Designing a minibinder against an MqsR family toxin

A helix that displays hydrophobic side chains beside polar ones poses a double problem: a binder must cover the oily surface without depriving the polar groups of hydrogen bond partners. The target here, an MqsR family toxin from a type II toxin-antitoxin system, presents such a site. All structures and binding effects below are predictions, not measurements, and may be mistaken.

Target sequence: MHHAQPWQVILFLMLFKEFTQNNFKFVKRDKSLDSIARLGITLKQAKQEILGLTFEHYCRGPVPDTSKGGELWEFGKRIAGKEIFIRLKVVLQHKMAKCQSFHVAEKPLQYPYKGGGK

Starting minibinder, 93 residues: NFEEFDDEMFDVLAELQEALEKLKKYDPEKAQKFQKLSVKAFEIYQASISKISSSDSDDDDDDDDSFFSEIISEFFEEFKNIIRRIKREIKKL

The predicted pose of the binder on its target:
């Protein structure tokens, strides 16, 4: 099981959040759009929930994106009473922050650093 | 020792975040500038690590561990320098 260290998660989130200021892409998969509709939120509100992530929301990663290359970082967060699975990527060449997945978790998620981990 | 490094880096990042929050209370524009410098340092680190990881070397190469250690050490020192600069700005207030 591949886990980044807490400091690596913090740095990923700092980089991701900086890139969202000028180049944020939400990938509009059916599963993500369906989940956003079920939550009763907008894409702008989903972005705000992503900007609220901390290292305690980390679940797993980086893991390879086998389809498009690069690496995916996986998080979980309770939003409007539902546990939401979030997969994030940075594309350094374009200074782009991408939300690859944002949907209701199909299984309970594990949070290795919840409670202030190291 | 990698475990000691991970703990030190976590502590350095906690110190950075604390210093940025303190500066933000008095000078949010300057705090944002240092936030961007911190992110730039990490971006450079990631680019450096990506180059080494994508190397065409087929060998199990001990030099790779030395390069990773050197890159990580330089990155660590850059964050310490940014923290020192933030503290100097806070002292002016």

Each mutant is made from, and compared with, the best design so far, called the incumbent. Its changes carry forward only if it becomes the incumbent itself.

Mutant 1. When M9W, F42Y and F79W are applied, predicted binding weakens. In the incumbent, Met9 rests against target Trp7, Phe42 against target Leu11 and Leu15, and Phe79 against target Leu11. All three replacements are larger, so crowding is plausible, but the mutant cannot be placed reliably on the target.

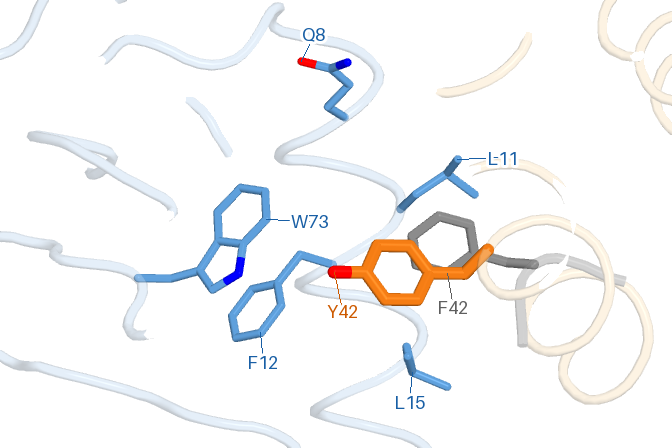
F42Y near target Leu11 and Leu15, with the old side chain gray, the new one orange and target residues blue. Here and below, any dashes link polar atoms that lie close in one sampled model; a bond that most other predictions lack is treated as absent in the text.

Mutant 2. In the V39I, F42L, Y45R mutant, the modelled association is weaker than in the incumbent. Beforehand, binder Val39 and Phe42 share target Leu15, and binder Tyr45 grazes target Trp7. The new arrangement is uncertain, so contacts cannot identify the cause.

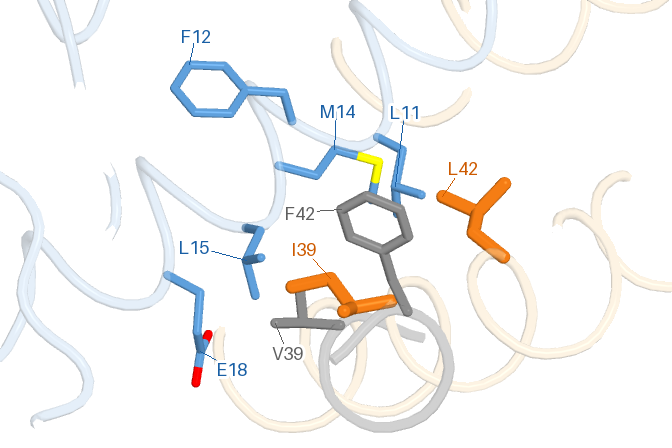
V39I and F42L beside target Leu11, Leu15 and Glu18.

Mutant 3. Once F10K and Y45V are introduced, the computed interaction weakens. Binder Phe10 originally covers target Pro6, Ile10, Phe55 and Lys118. No dependable complex emerges, but a charged lysine probably suits this largely nonpolar patch poorly.

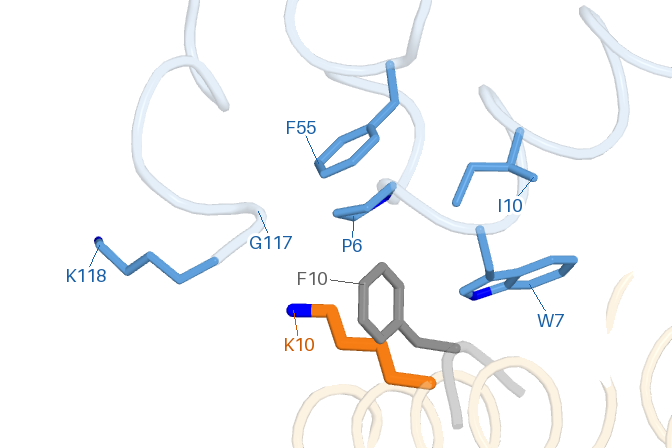
F10K among target Pro6, Ile10, Phe55 and Lys118.

Mutant 4. For F42N with F76L, the interface is predicted to bind far better. Binder Asn42 gives up target Leu15 but stays against target Leu11 and hydrogen bonds to its backbone. Binder Tyr45 settles onto target Trp7 and Leu11, and binder Gln46 reaches target Leu92. Binder position 76 makes no lasting contact in either form, though it could act through the fold. This mutant becomes the incumbent.

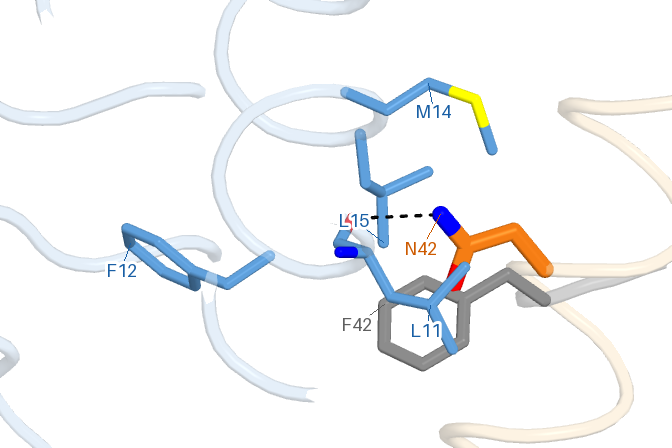
F42N beside target Leu11, Met14 and Leu15.

Mutant 5. When D11Q, E43I, Y45A and Q46V are applied, binding is expected to weaken greatly. Binder Asp11 and Glu43 lose their salt bridges to target Lys118 and Lys95, respectively. Binder Ala45 surrenders most of the tyrosine's packing, and binder Val46 misses target Leu92. These losses seem to outweigh the contact of binder Ile43 with target Leu15 and Phe19.

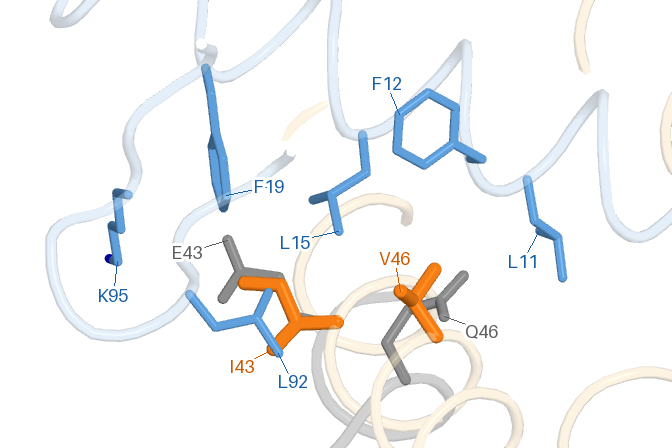
E43I and Q46V near target Leu15, Phe19, Leu92 and Lys95.

Mutant 6. In the D6N, N42Y, Y45K mutant, predicted binding is much weaker than in the incumbent. Binder Asn6 hydrogen bonds to target Gln5 and Trp7, while binder Tyr42 trades the backbone hydrogen bond for contact with target Leu15. Binder Lys45 lets go of target Trp7 and Leu11, making the missing ring a reasonable suspect.

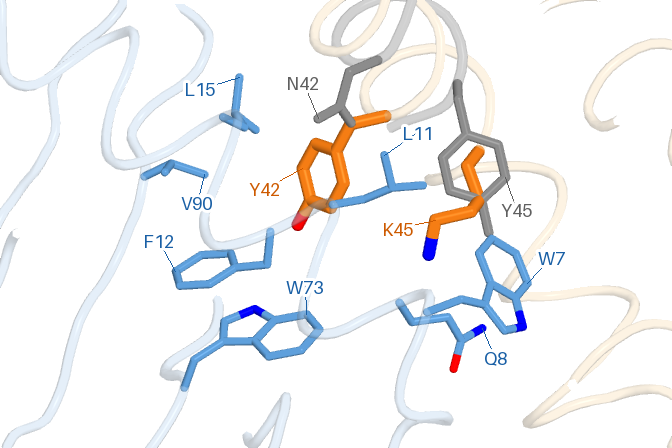
N42Y and Y45K near target Trp7, Leu11 and Leu15.

Mutant 7. Once D6E, L13A and F75Y are introduced, the modelled interaction weakens sharply. In the incumbent, Asp6 hydrogen bonds to target Trp7, Leu13 spans target Trp7, Ile10 and Leu11, and Phe75 makes no stable contact. Without a trustworthy placement of the mutant, the loss cannot be assigned to one change.

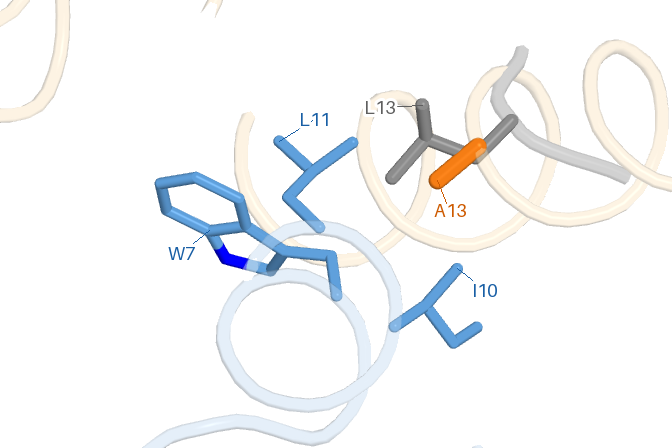
L13A facing target Trp7, Ile10 and Leu11.

Mutant 8. For D6N, K36S, N42Y and I72N together, the interface is computed to bind better. Where binder Lys36 only brushes target Glu18, serine hydrogen bonds to it, and binder Gln32 gains hydrogen bonds to target Glu18 and Gln21. Binder Asn6 and Tyr42 keep contact with target Trp7 and Leu11, respectively, while binder position 72 stays off the interface. Since mutant 6 shares D6N and N42Y, the difference presumably lies in keeping binder Tyr45, or in K36S or I72N. This mutant takes over as incumbent.

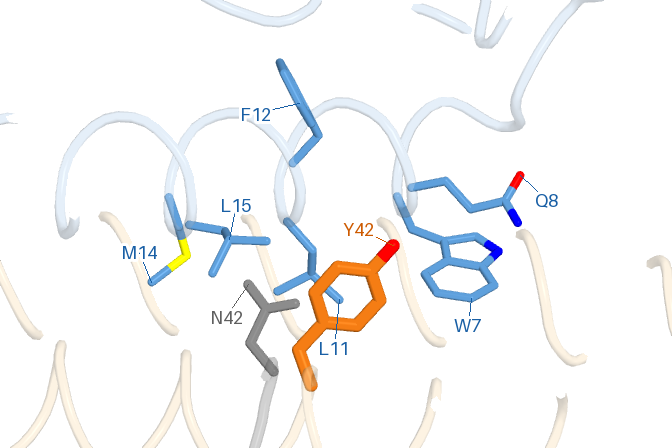
N42Y beside target Trp7, Leu11 and Leu15.

Mutant 9. When D11E and Y42L are applied, predicted affinity falls steeply. Binder Glu11 gains a salt bridge to target Lys118, and binder Leu42 touches target Leu15 as well as Leu11. However, binder Val39 leaves target Met14 and binder Glu43 leaves target Leu15, suggesting that the local gains disturb neighbouring packing.

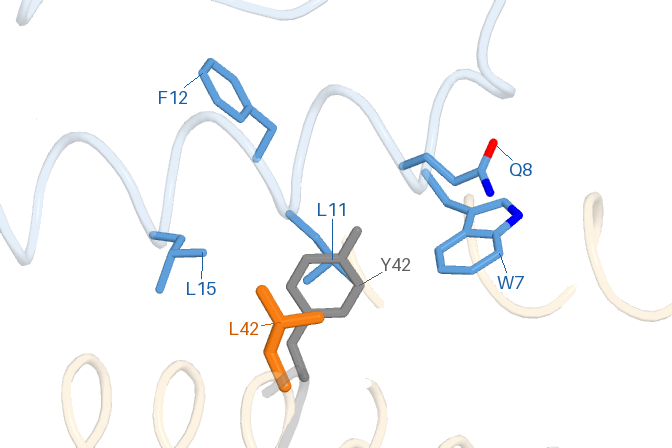
Y42L near target Leu11, Phe12 and Leu15.

Mutant 10. In the M9F, Q17E mutant, the computed association is far weaker than in the incumbent. Beforehand, binder Met9 lies against target Trp7 and binder Gln17 skims target Ile10. The new geometry is unresolved, but a rigid ring may fit less well than flexible methionine, consistent with mutant 1. The added charge could also contribute.

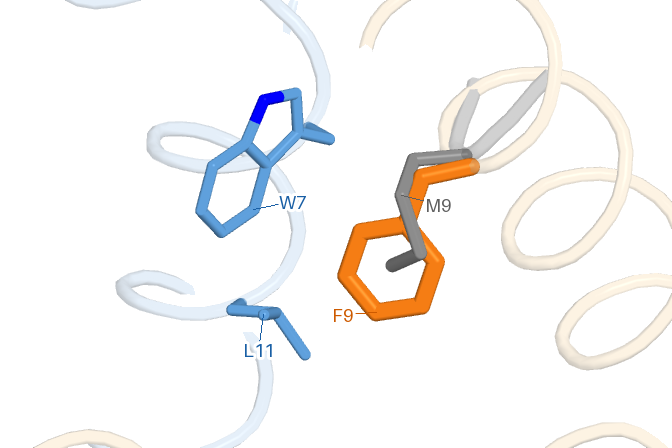
M9F beside target Trp7 and Leu11.

Mutant 11. Once A14L, E43I and F67Q are introduced, the predicted interaction strengthens. Binder Ile43 keeps the glutamate's contact with target Leu15 and adds target Leu92, a sensible match of nonpolar surfaces. Binder Leu14 now just reaches target Ile10 and Phe55, while binder position 67 remains out of contact. E43I also occurs in the unsuccessful mutant 5, so it is no guarantee of improvement. All three changes pass into the new incumbent.

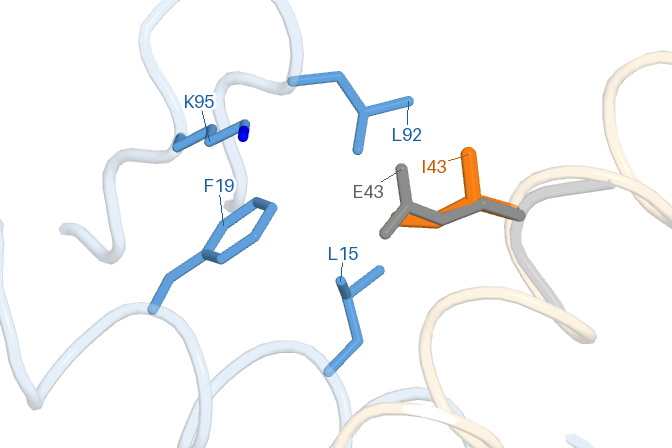
E43I among target Leu15, Phe19, Leu92 and Lys95.

Mutant 12. For L13A, K33R, Q35T and S38A together, the interface is expected to bind about as well as before. Binder Ala13 retains target Trp7 and Ile10 but loses Leu11, and binder positions 32 and 35 stop hydrogen bonding to target Glu18. New packing may compensate, including binder Leu14 on target Ile10 and binder Leu20 and Thr35 on target Met14. The incumbent stays.

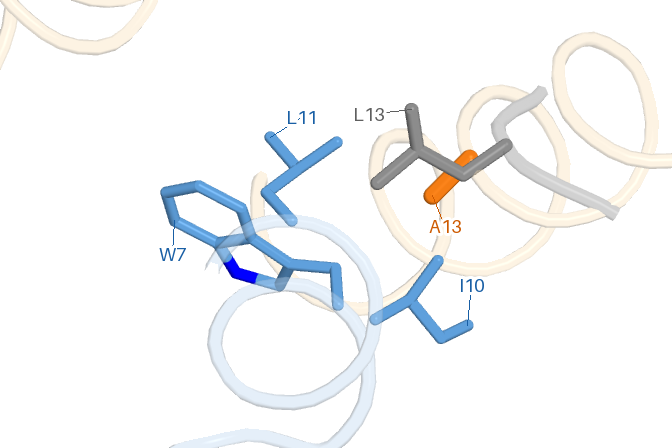
L13A near target Trp7, Ile10 and Leu11.

Mutant 13. When S38A and S73Q are applied, modelled binding persists essentially unchanged. Before and after, binder position 38 only grazes target Met14 and binder position 73 has no regular target partner, which probably explains the tolerance. Neither change is kept.

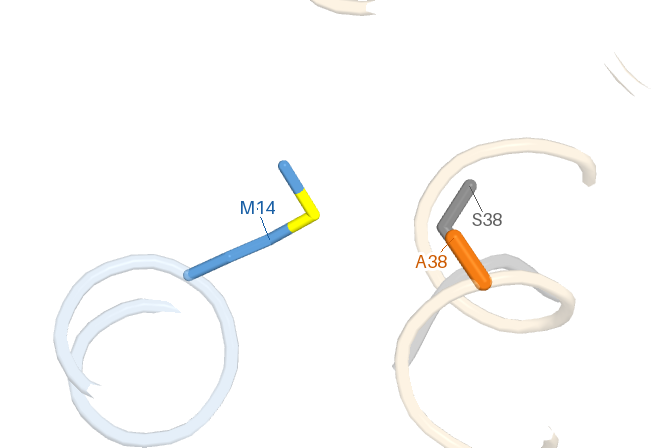
S38A beside target Met14.

Mutant 14. In the N6L, D11Q, I43F mutant, predicted binding is much weaker than in the incumbent. Leucine lacks the polar side chain of binder Asn6, a hydrogen bond partner of target Trp7, and phenylalanine may be too bulky beside target Leu15 and Leu92. Both explanations are tentative because the complex is poorly defined.

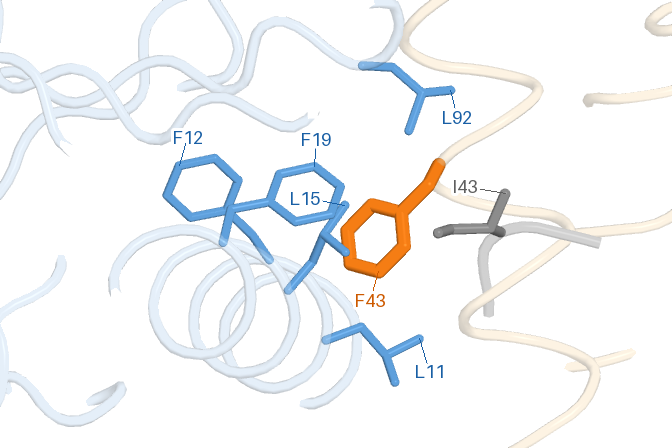
I43F among target Leu15, Phe19 and Leu92.

Mutant 15. Once F10L, L13E and F75H are introduced, the computed interaction weakens greatly. The original side chains together cover target Pro6, Trp7, Ile10, Leu11 and Phe55. No reliable binding mode is found, but shrinking this cover while adding charge and polarity is likely to be costly.

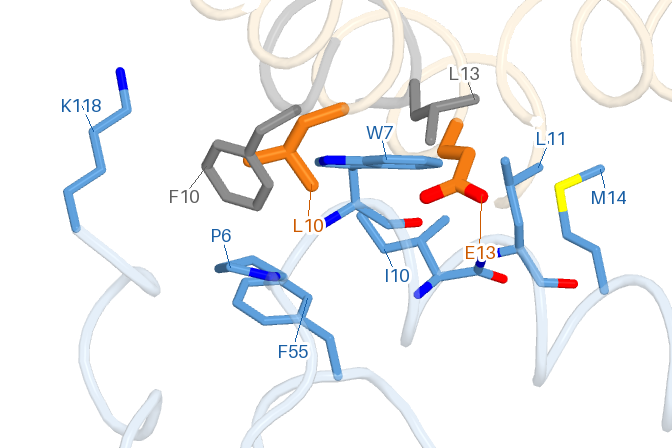
F10L and L13E, overlaid on the incumbent's pose, near target Trp7, Ile10, Leu11 and Phe55.

Mutant 16. For Q32T, S36H and Y42I together, the interface is predicted to bind worse. Binder Thr32 loses the glutamine's hydrogen bonds to target Glu18 and Gln21, perhaps for lack of reach, although binder His36 still bonds to that glutamate. Binder Ile42 exchanges target Leu15 for Met14, and binder Val39 and Ile43 lose some packing.

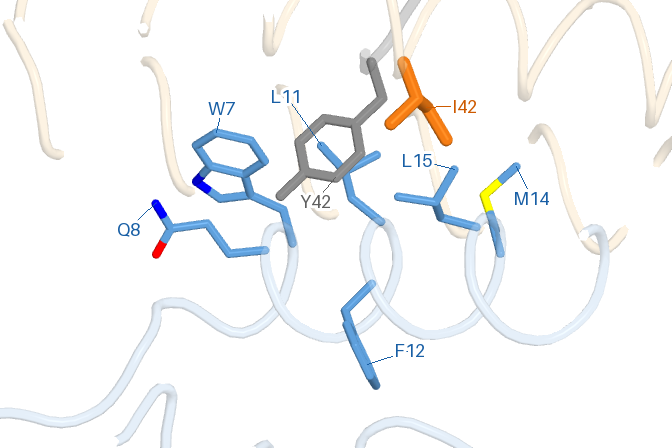
Y42I beside target Leu11, Met14 and Leu15.

The best design is therefore mutant 11, which is confidently modelled and predicted to bind far better than the start. It carries D6N, A14L, K36S, F42Y, E43I, F67Q, I72N and F76L.

Final sequence: NFEEFNDEMFDVLLELQEALEKLKKYDPEKAQKFQSLSVKAYIIYQASISKISSSDSDDDDDDDDSQFSEINSEFLEEFKNIIRRIKREIKKL

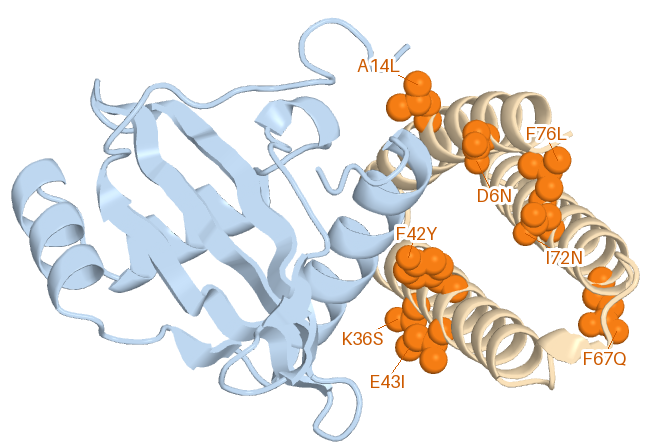
The final complex, with the target pale blue, the binder pale orange and side chains that differ from the start as orange spheres.

Because every mutant combines changes, preferences at single positions are inferences. The predictions favor a broad hydrophobic cover: binder Phe5, Met9, Leu13, Tyr45 and Phe75 around target Trp7; binder Phe10 over target Pro6, Ile10 and Phe55; and binder Val39, Tyr42, Ile43 and Phe79 along target Leu11, Met14, Leu15 and Leu92. At the edges they favor neutral hydrogen bonding groups, with binder Asn6 at target Trp7 and binder Gln32, Gln35 and Ser36 around target Glu18.

On the binder, the predictions argue against aromatic bulk at position 9, replacing Phe10, Tyr45 or Phe75, and putting charge into the hydrophobic centre. Position 13 can tolerate alanine in some settings. At position 42, asparagine and tyrosine each appear in an improved design, whereas leucine and isoleucine appear only in designs predicted to bind worse.